Designing a minibinder against a molybdenum metabolism regulator

The target is a molybdenum metabolism regulator from Campylobacterales, possibly just one domain of it.

Target sequence: MKLKSYLSCKTTLYREVRGKVRYYSLALYPTLFNEFLLVREFGGIKNKKPTRIIKEYFSHMEDAVFLFDRISSDKKRKGYSLLH

Starting binder: NLYEYMLYLKKNNNEDELIRLSIYIQLGLGPGGRYIIDEEVGKDDDADAAAAADDAADAAAAGVITFERKKLLPLAEEAIEKLKKQQ

Predicted starting complex, target first:
């Protein structure tokens, strides 16, 4: 998917670990200050709350998009996928 | 003014924006800087700890300042008090 064509995008990837399903969400948003926010959120799918939320602020869109794509690719290599 | 804006953010429970402004006021990291705010929200059981650590492994890029969100809440109170004294 060409993520560079969108100012706001979100993807959620899933992986089964020892009979439990975990999710990893990546979301990219513009901010009110001409910044770009990458939100990483992950945890167990049946848990009420995620384990962690990681917010990273960027001044340049291409840096945020690059990291979004890199993390998505890395997670897929580690067994995460869109299929659940 | 900035003091009244921060009180407005606090009144409306807009913690994320309050924290961002507090980083600017107290630490001098403004818009255009690159940093990470990391929040531990829930708990995994011990069987999931390795998977949770693996999920977090890409969190820090070299040279990117990382803040723990829970340690930033006192910073917000300090920033409000600093601005109050400047009134």
């Amino acid at each position: 998917m060409k993520l560079k064509s969108y100012l706001s995008c979100k993807t959620t990837l899933y992986r089964e670990v020892r009979g439990k399903v975990r999710y990893y969400s990546l979301a990219l948003y513009p901010t009110l200050f001409n910044e770009f926010l990458l939100v990483r959120e992950f945890g167990g799918i049946k848990n009420k709350k995620p384990t962690r939320i990681i917010k990273e602020y960027f001044s340049h869109m291409e840096d945020a998009v690059f990291l979004f794509d890199r993390i998505s690719s890395d997670k897929k290599r580690k067994g995460y996928s869109l299929l659940h | 003014n900035l003091y009244e804006y921060m009180l407005y953010l606090k009144k409306n429970n807009n913690e994320d924006e309050l924290i961002r402004l507090s980083i600017y006021i107290q630490l001098g990291l403004g818009p255009g800087g690159r940093y990470i705010i990391d929040e531990e929200v829930g708990k995994d059981d011990d069987a999931d700890a390795a998977a949770a650590a693996d999920d977090a492994a890409d969190a820090a890029a070299a040279g990117v300042i990382t803040f723990e969100r829970k340690k930033l809440l006192p910073l917000a109170e300090e920033a409000i008090e600093k601005l109050k004294k400047q009134q």

Every structure and outcome here is a computer prediction, and none is a laboratory measurement.

1. What does A51P+D58G do in the binder's third helix? Predicted affinity falls, and the starting design remains the incumbent. Position 51 only grazes the target before and after, while G58 gives up the backbone hydrogen bond that D58 made to target R40. Binder D55 also loses its hydrogen bonds to target K75 and Y80. Proline and glycine both tend to destabilize helices, so either could be responsible.

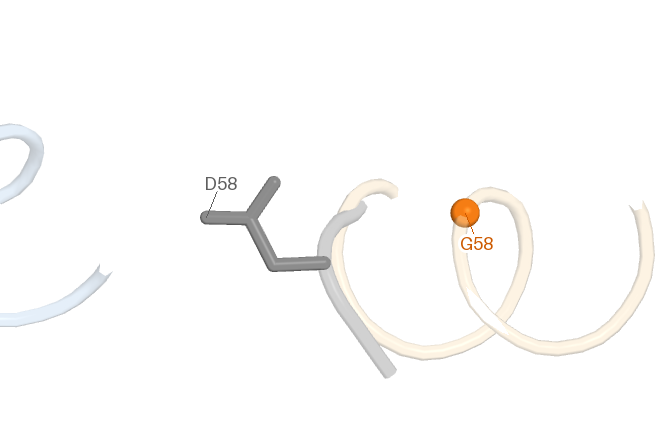
D58G, with the old binder laid onto the new pose and no target residue near enough to draw; in the close-ups, old side chains are gray, new ones orange and target residues blue. Here and below, any dashes link polar atoms that lie close in one sampled model; the text follows the consensus of the predictions, so the two can differ.

2. How does D55I+D58H fare in the same helix? Predicted affinity holds about level, and the incumbent stays. D55 had a salt bridge to target R22 and sat among target Y24, F42, K75 and Y80. The pose now shifts, with I55 against target I54 and H58 leaving target R40 for E56 and L67. The new contacts seem to make up for the old.

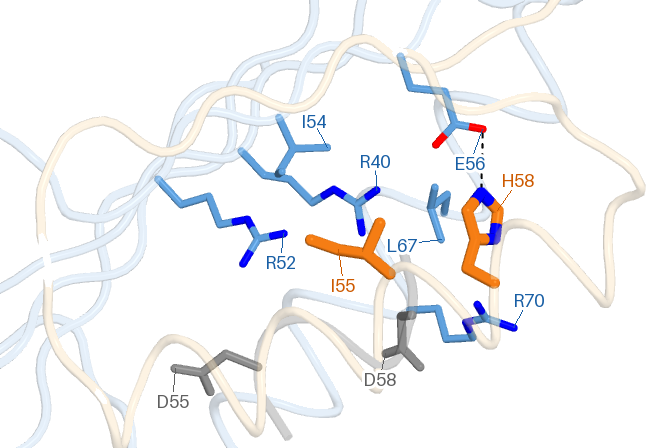
D55I+D58H near target R40, I54, E56 and L67, with the old binder laid onto the new pose.

3. What about P31Y+I37V, in a loop and the strand that follows it? By the model, the binder is about as likely to bind as before, and neither change is kept. Y31 rests against target F33 as the proline did, and V37 retains the backbone pairing with target K55, a bond that needs no particular side chain.

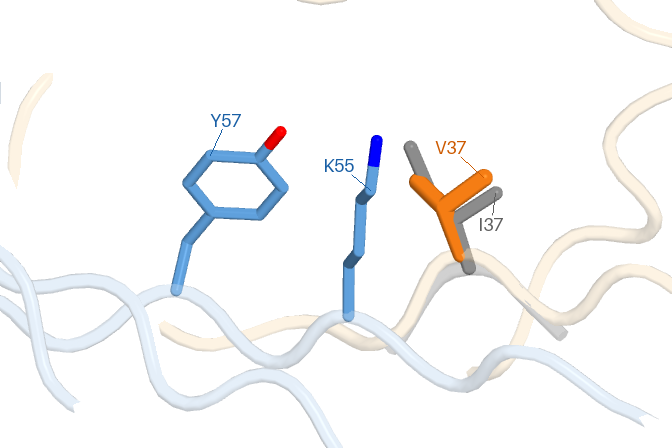
I37V beside target K55 and Y57.

4. Does A59V, in the third helix, make a difference? Predicted affinity hardly moves, so the incumbent stands. Valine keeps the alanine's backbone hydrogen bond to target R40 and also reaches target I54, but that extra nonpolar contact apparently counts for little.

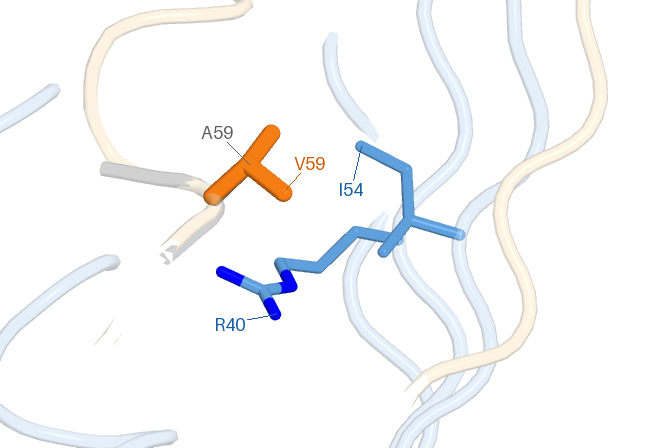
A59V beside target R40 and I54.

5. What happens with D44E, in the loop before the third helix? Predicted affinity is essentially unchanged, and D44 stays. The longer acid reproduces the salt bridge to target R22 and the hydrogen bond and packing with target T51. Either length seems able to do this job.

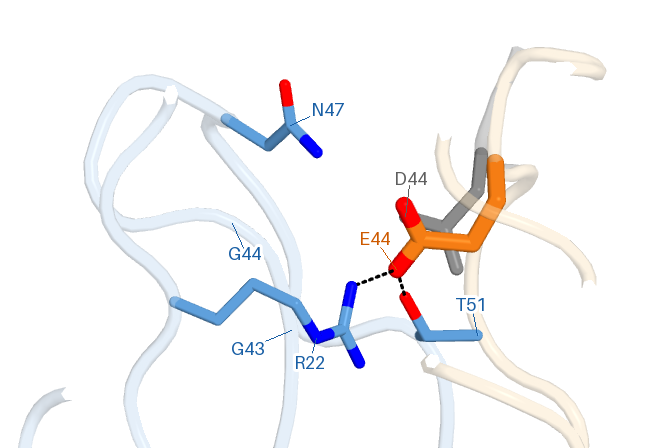
D44E near target R22 and T51.

6. How does G30P, in the loop before the strand, turn out? The binder is more likely to bind, by the model, and this design becomes the incumbent. Neither residue makes a lasting contact with the target. Nearby, however, the backbones of binder G32 and G33 gain hydrogen bonds to target S59, while binder P31 leaves target F33. Proline restricts the backbone and may hold the loop in a shape that suits S59.

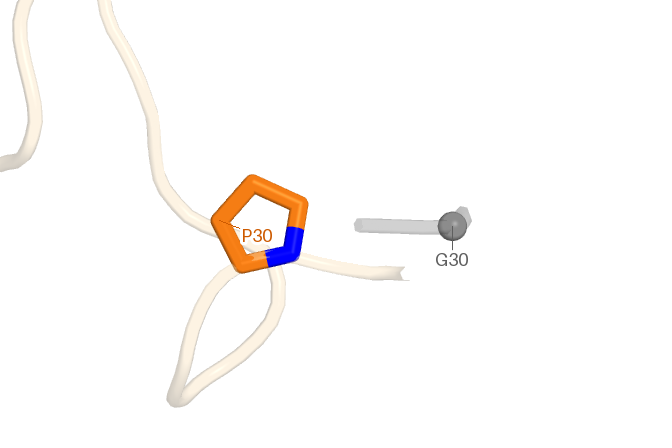
G30P, with the old binder laid onto the new pose and no target residue near enough to draw.

7. What does this trial's pair, D44Q+A51Y, bring? Predicted affinity falls steeply, and both changes are dropped. Q44 still touches target T51 but loses the hydrogen bond to it and the salt bridge to target R22. Y51 spreads over target R15, V17 and R22, which alanine hardly reached, while binder D48 switches from target R18 to R22. Lost charge or added bulk could be the cause.

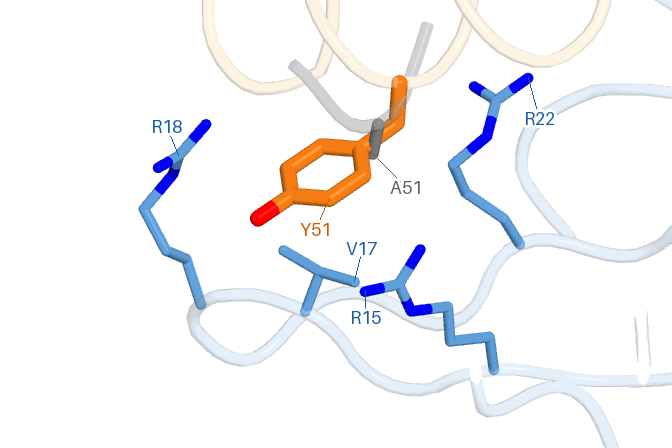
A51Y among target R15, V17, R18 and R22.

8. And D44P on its own? The model finds the binder less likely to bind, so the incumbent is retained. Proline stays against target T51 but can supply neither the aspartate's hydrogen bond to it nor the salt bridge to target R22. Binder D48 also loses target R18. In this design, the acid at 44 seems to help anchor the region.

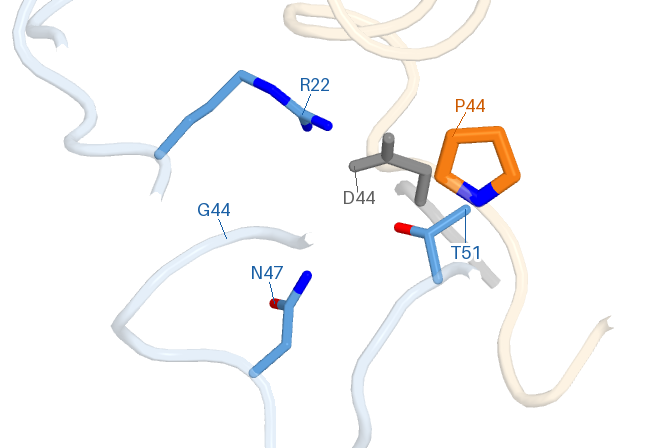
D44P near target R22 and T51.

9. What comes of Y24H, in the binder's second helix? Predicted affinity falls, and the tyrosine stays. Binder Y24 makes a hydrogen bond to target E35, whereas histidine only brushes that residue, probably because it is too short. The bond from binder G33 to target S59 disappears too.

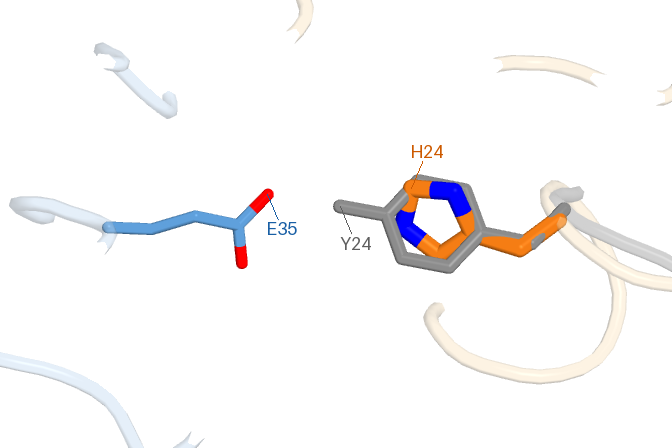
Y24H beside target E35.

10. How does I37V do alone, now that P30 is in place? The binder is less likely to bind, by the model, and I37 remains. The backbone pairing with target K55 survives, although binder G33 loses target S59. The contacts at 37 do not explain why this trial differs from trial 3, which had both another loop and another change.

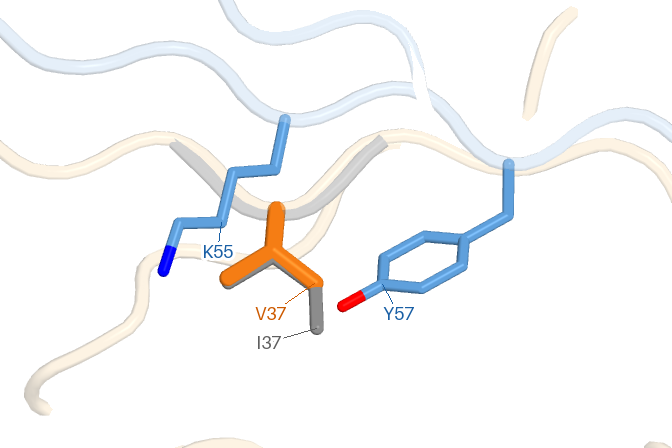
I37V with target K55 and Y57.

11. What follows from A56D, in the third helix? Predicted affinity falls, and the change is discarded. Alanine lay just within reach of target F42 and R52, and aspartate forms a salt bridge and a backbone hydrogen bond with R52. Yet binder G33, D54 and D58 lose hydrogen bonds to target S59, K75 and Y24, respectively. Those losses may outweigh the new ion pair.

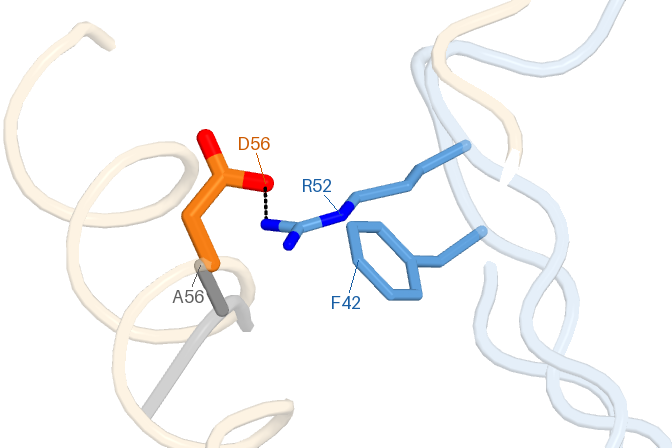
A56D near target F42 and R52.

12. What about R34D, a charge reversal just before the strand? By the model, the binder is far less likely to bind, so R34 stays. Arginine formed a salt bridge with target E56 and lay against target F58. Aspartate does neither, and although it bonds to the backbone of target S59, it sits near the like charge of target D63. Binder G32 and G33 also let go of S59. This acidic patch appears to favor a long, positive side chain.

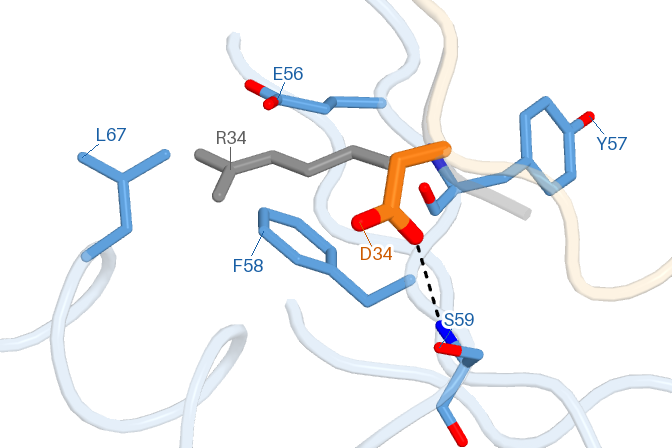
R34D near target E56, F58 and S59.

13. How does D54Q fare in the third helix? Predicted affinity drops sharply, leaving the incumbent in place. D54 had a salt bridge to target R15 and a backbone hydrogen bond to target K75, while Q54 holds no lasting contact. Neighboring binder D55 loses target R22 and F42, which binder D48 takes up. The negative charge probably helps position the helix on this basic surface.

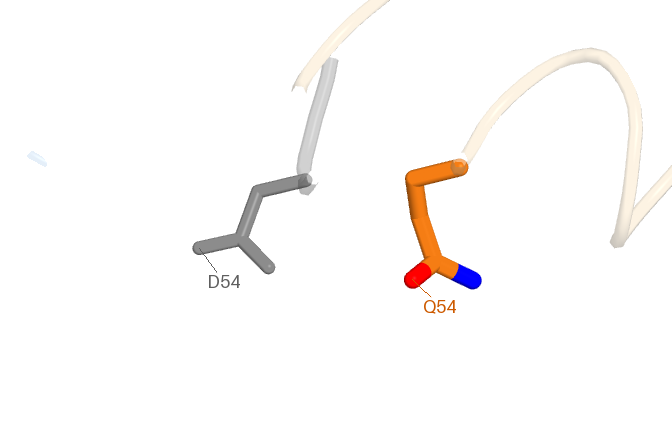
D54Q, with the old binder laid onto the new pose and no target residue near enough to draw.

14. What do the added acids of A47E+A51D do to that helix? The binder is much less likely to bind, by the model, and the pair is rejected. Both alanines had only glancing contacts. E47 now forms salt bridges with target R15 and R18, and D51 settles among target Y24, F42, K75 and Y80. Meanwhile binder D44 and D48 change arginine partners, and binder G33 loses target S59. The new contacts look favorable and do not explain the fall, though D51 may be competing with binder D55 for the same site.

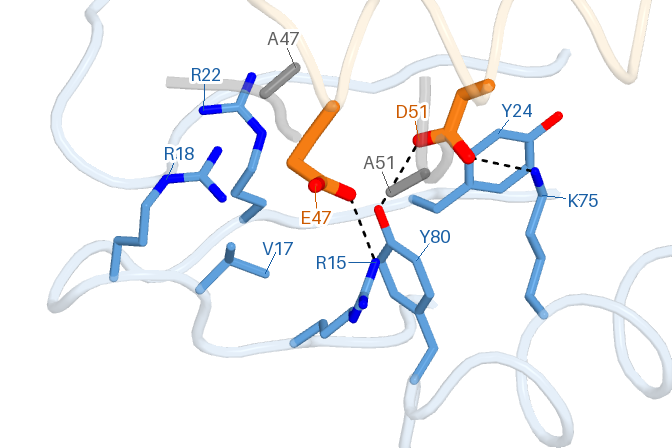
A47E+A51D near target R15, R18, Y24, K75 and Y80, with the old binder laid onto the new pose.

15. What is the effect of R20M, in the second helix? Predicted affinity falls, so arginine is retained. Methionine preserves the contacts with target F33 and Y57 but cannot form the salt bridge to target E35. The position seems to need arginine's charged tip as well as its nonpolar stem.

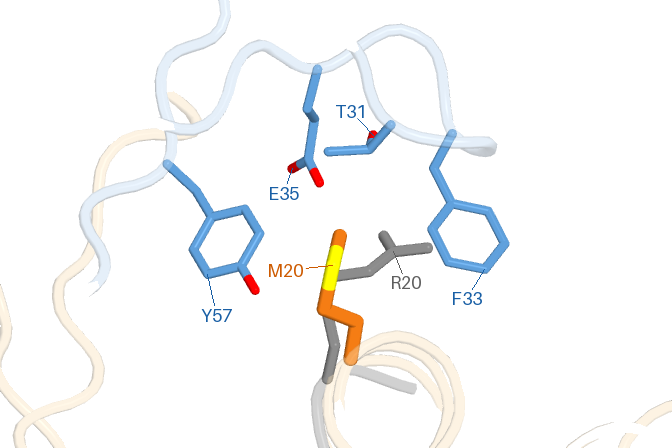
R20M near target F33, E35 and Y57.

16. How does A51D+D55V turn out? Predicted affinity rises, and the pair joins P30 in a new incumbent. In place of alanine's faint contacts, D51 takes over much of the site D55 held, with a salt bridge to target K75, a hydrogen bond to target Y80, and its side chain against target Y24 and F42. V55 moves against target R40 and I54, and binder D45 picks up target R22. Set beside trial 14, this suggests the site suits a single acid, although neither change is tested alone.

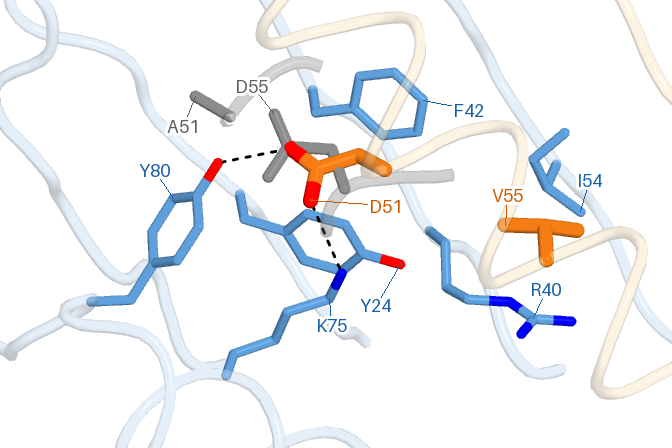
A51D+D55V among target Y24, R40, F42, I54, K75 and Y80, with the old binder laid onto the new pose.

17. What does D44P+A47E do on this background? The model rates the binder more likely to bind, and both changes enter the incumbent. P44 gives up the aspartate's salt bridge, by now with target R52, and scarcely touches target T51. E47 keeps alanine's contacts with target V17 and R22 and adds salt bridges to target R15 and R18. Each change appeared in an earlier losing trial, so context matters. Perhaps the acid at 44 is dispensable once other acids cover R22, but the credit cannot be divided.

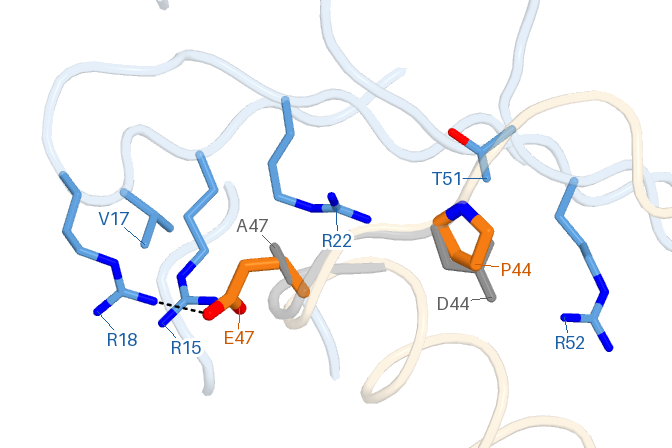
D44P+A47E near target R15, V17, R18, R22, T51 and R52.

18. What about R20M+Y35H, in the second helix and the strand? Predicted affinity falls a long way, and the incumbent stands. M20 again loses the salt bridge to target E35. H35 keeps the tyrosine's backbone pairing and side-chain contact with target Y57, while binder G33 loses target S59. R20M was unfavorable alone in trial 15, and the smaller ring at 35 may add to the cost.

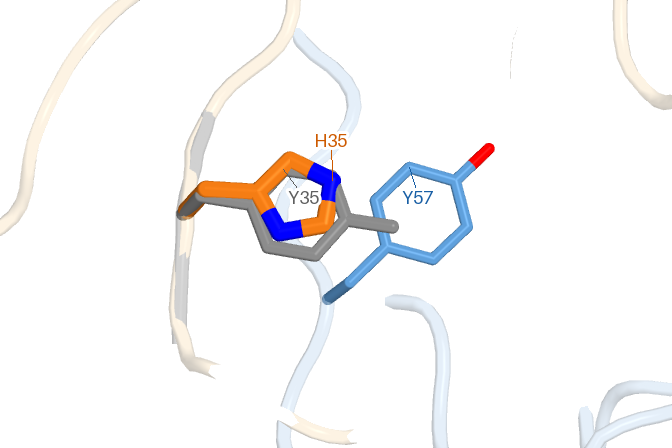
Y35H beside target Y57.

19. How does the binder respond to Y24M+D51A? It is far less likely to bind, by the model, and neither change is kept. Methionine cannot replace the tyrosine's hydrogen bond to target E35. A51 still touches target F42 but loses the salt bridges to target R22 and K75 and the hydrogen bond to target Y80. Both changes remove polar anchors, so both plausibly contribute.

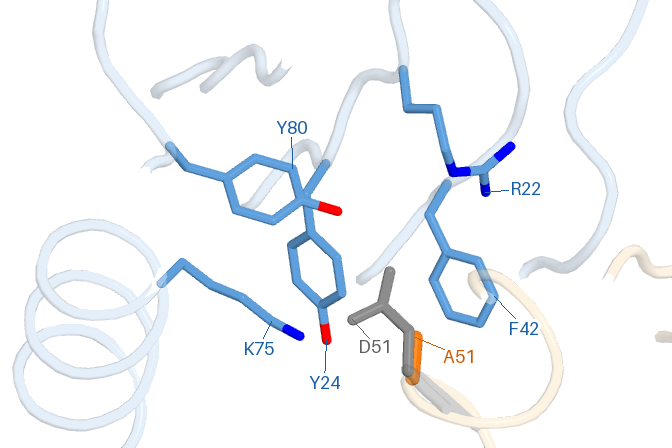
D51A near target R22, Y24, F42, K75 and Y80.

The best design overall comes from trial 17 and carries G30P+D44P+A47E+A51D+D55V. Its predicted affinity is far above that of the start, and the model is confident in its interface.

Final binder: NLYEYMLYLKKNNNEDELIRLSIYIQLGLPPGGRYIIDEEVGKPDDEDAADAADVAADAAAAGVITFERKKLLPLAEEAIEKLKKQQ

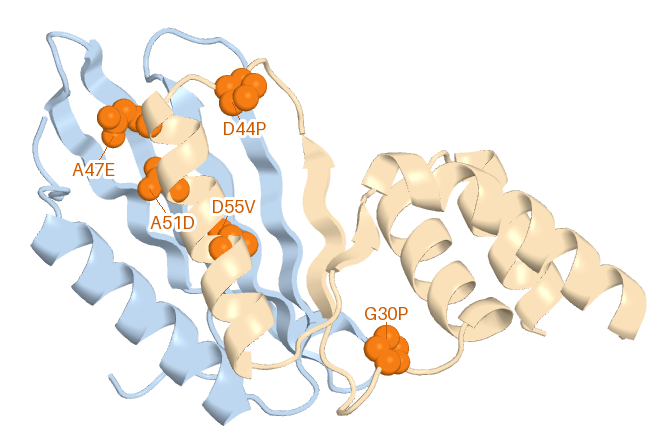
The final complex, with the target pale blue, the binder pale orange and the side chains that differ from the start as orange spheres.

What does this target want from a binder? The predictions favor an extended stretch, binder 35 to 42, that pairs its backbone with target Y57, K55, I53 and T51, with Y35 and I37 retained. Before it, they favor proline at binder 30, which seems to present G32 and G33 to target S59. Around the target's acids, they favor binder R34 for E56, and binder R20 and the long hydrogen-bonding Y24 for E35.

On the target's basic face, the predictions favor well-placed acids: binder E47 for R15 and R18, D45 and D48 for R22, D51 for the site around K75 and Y80, and D54 for K75 and K78. These go with a nonpolar valine at binder 55, against target I54, and proline at binder 44 is favored only in this later arrangement.

The predictions argue against removing the charge at binder 20 or 54, reversing it at 34, and shortening the side chain at 24. They also disfavor an acid at binder 56 and, more tentatively, acids at both 51 and 55, since a new salt bridge can come at the expense of contacts elsewhere.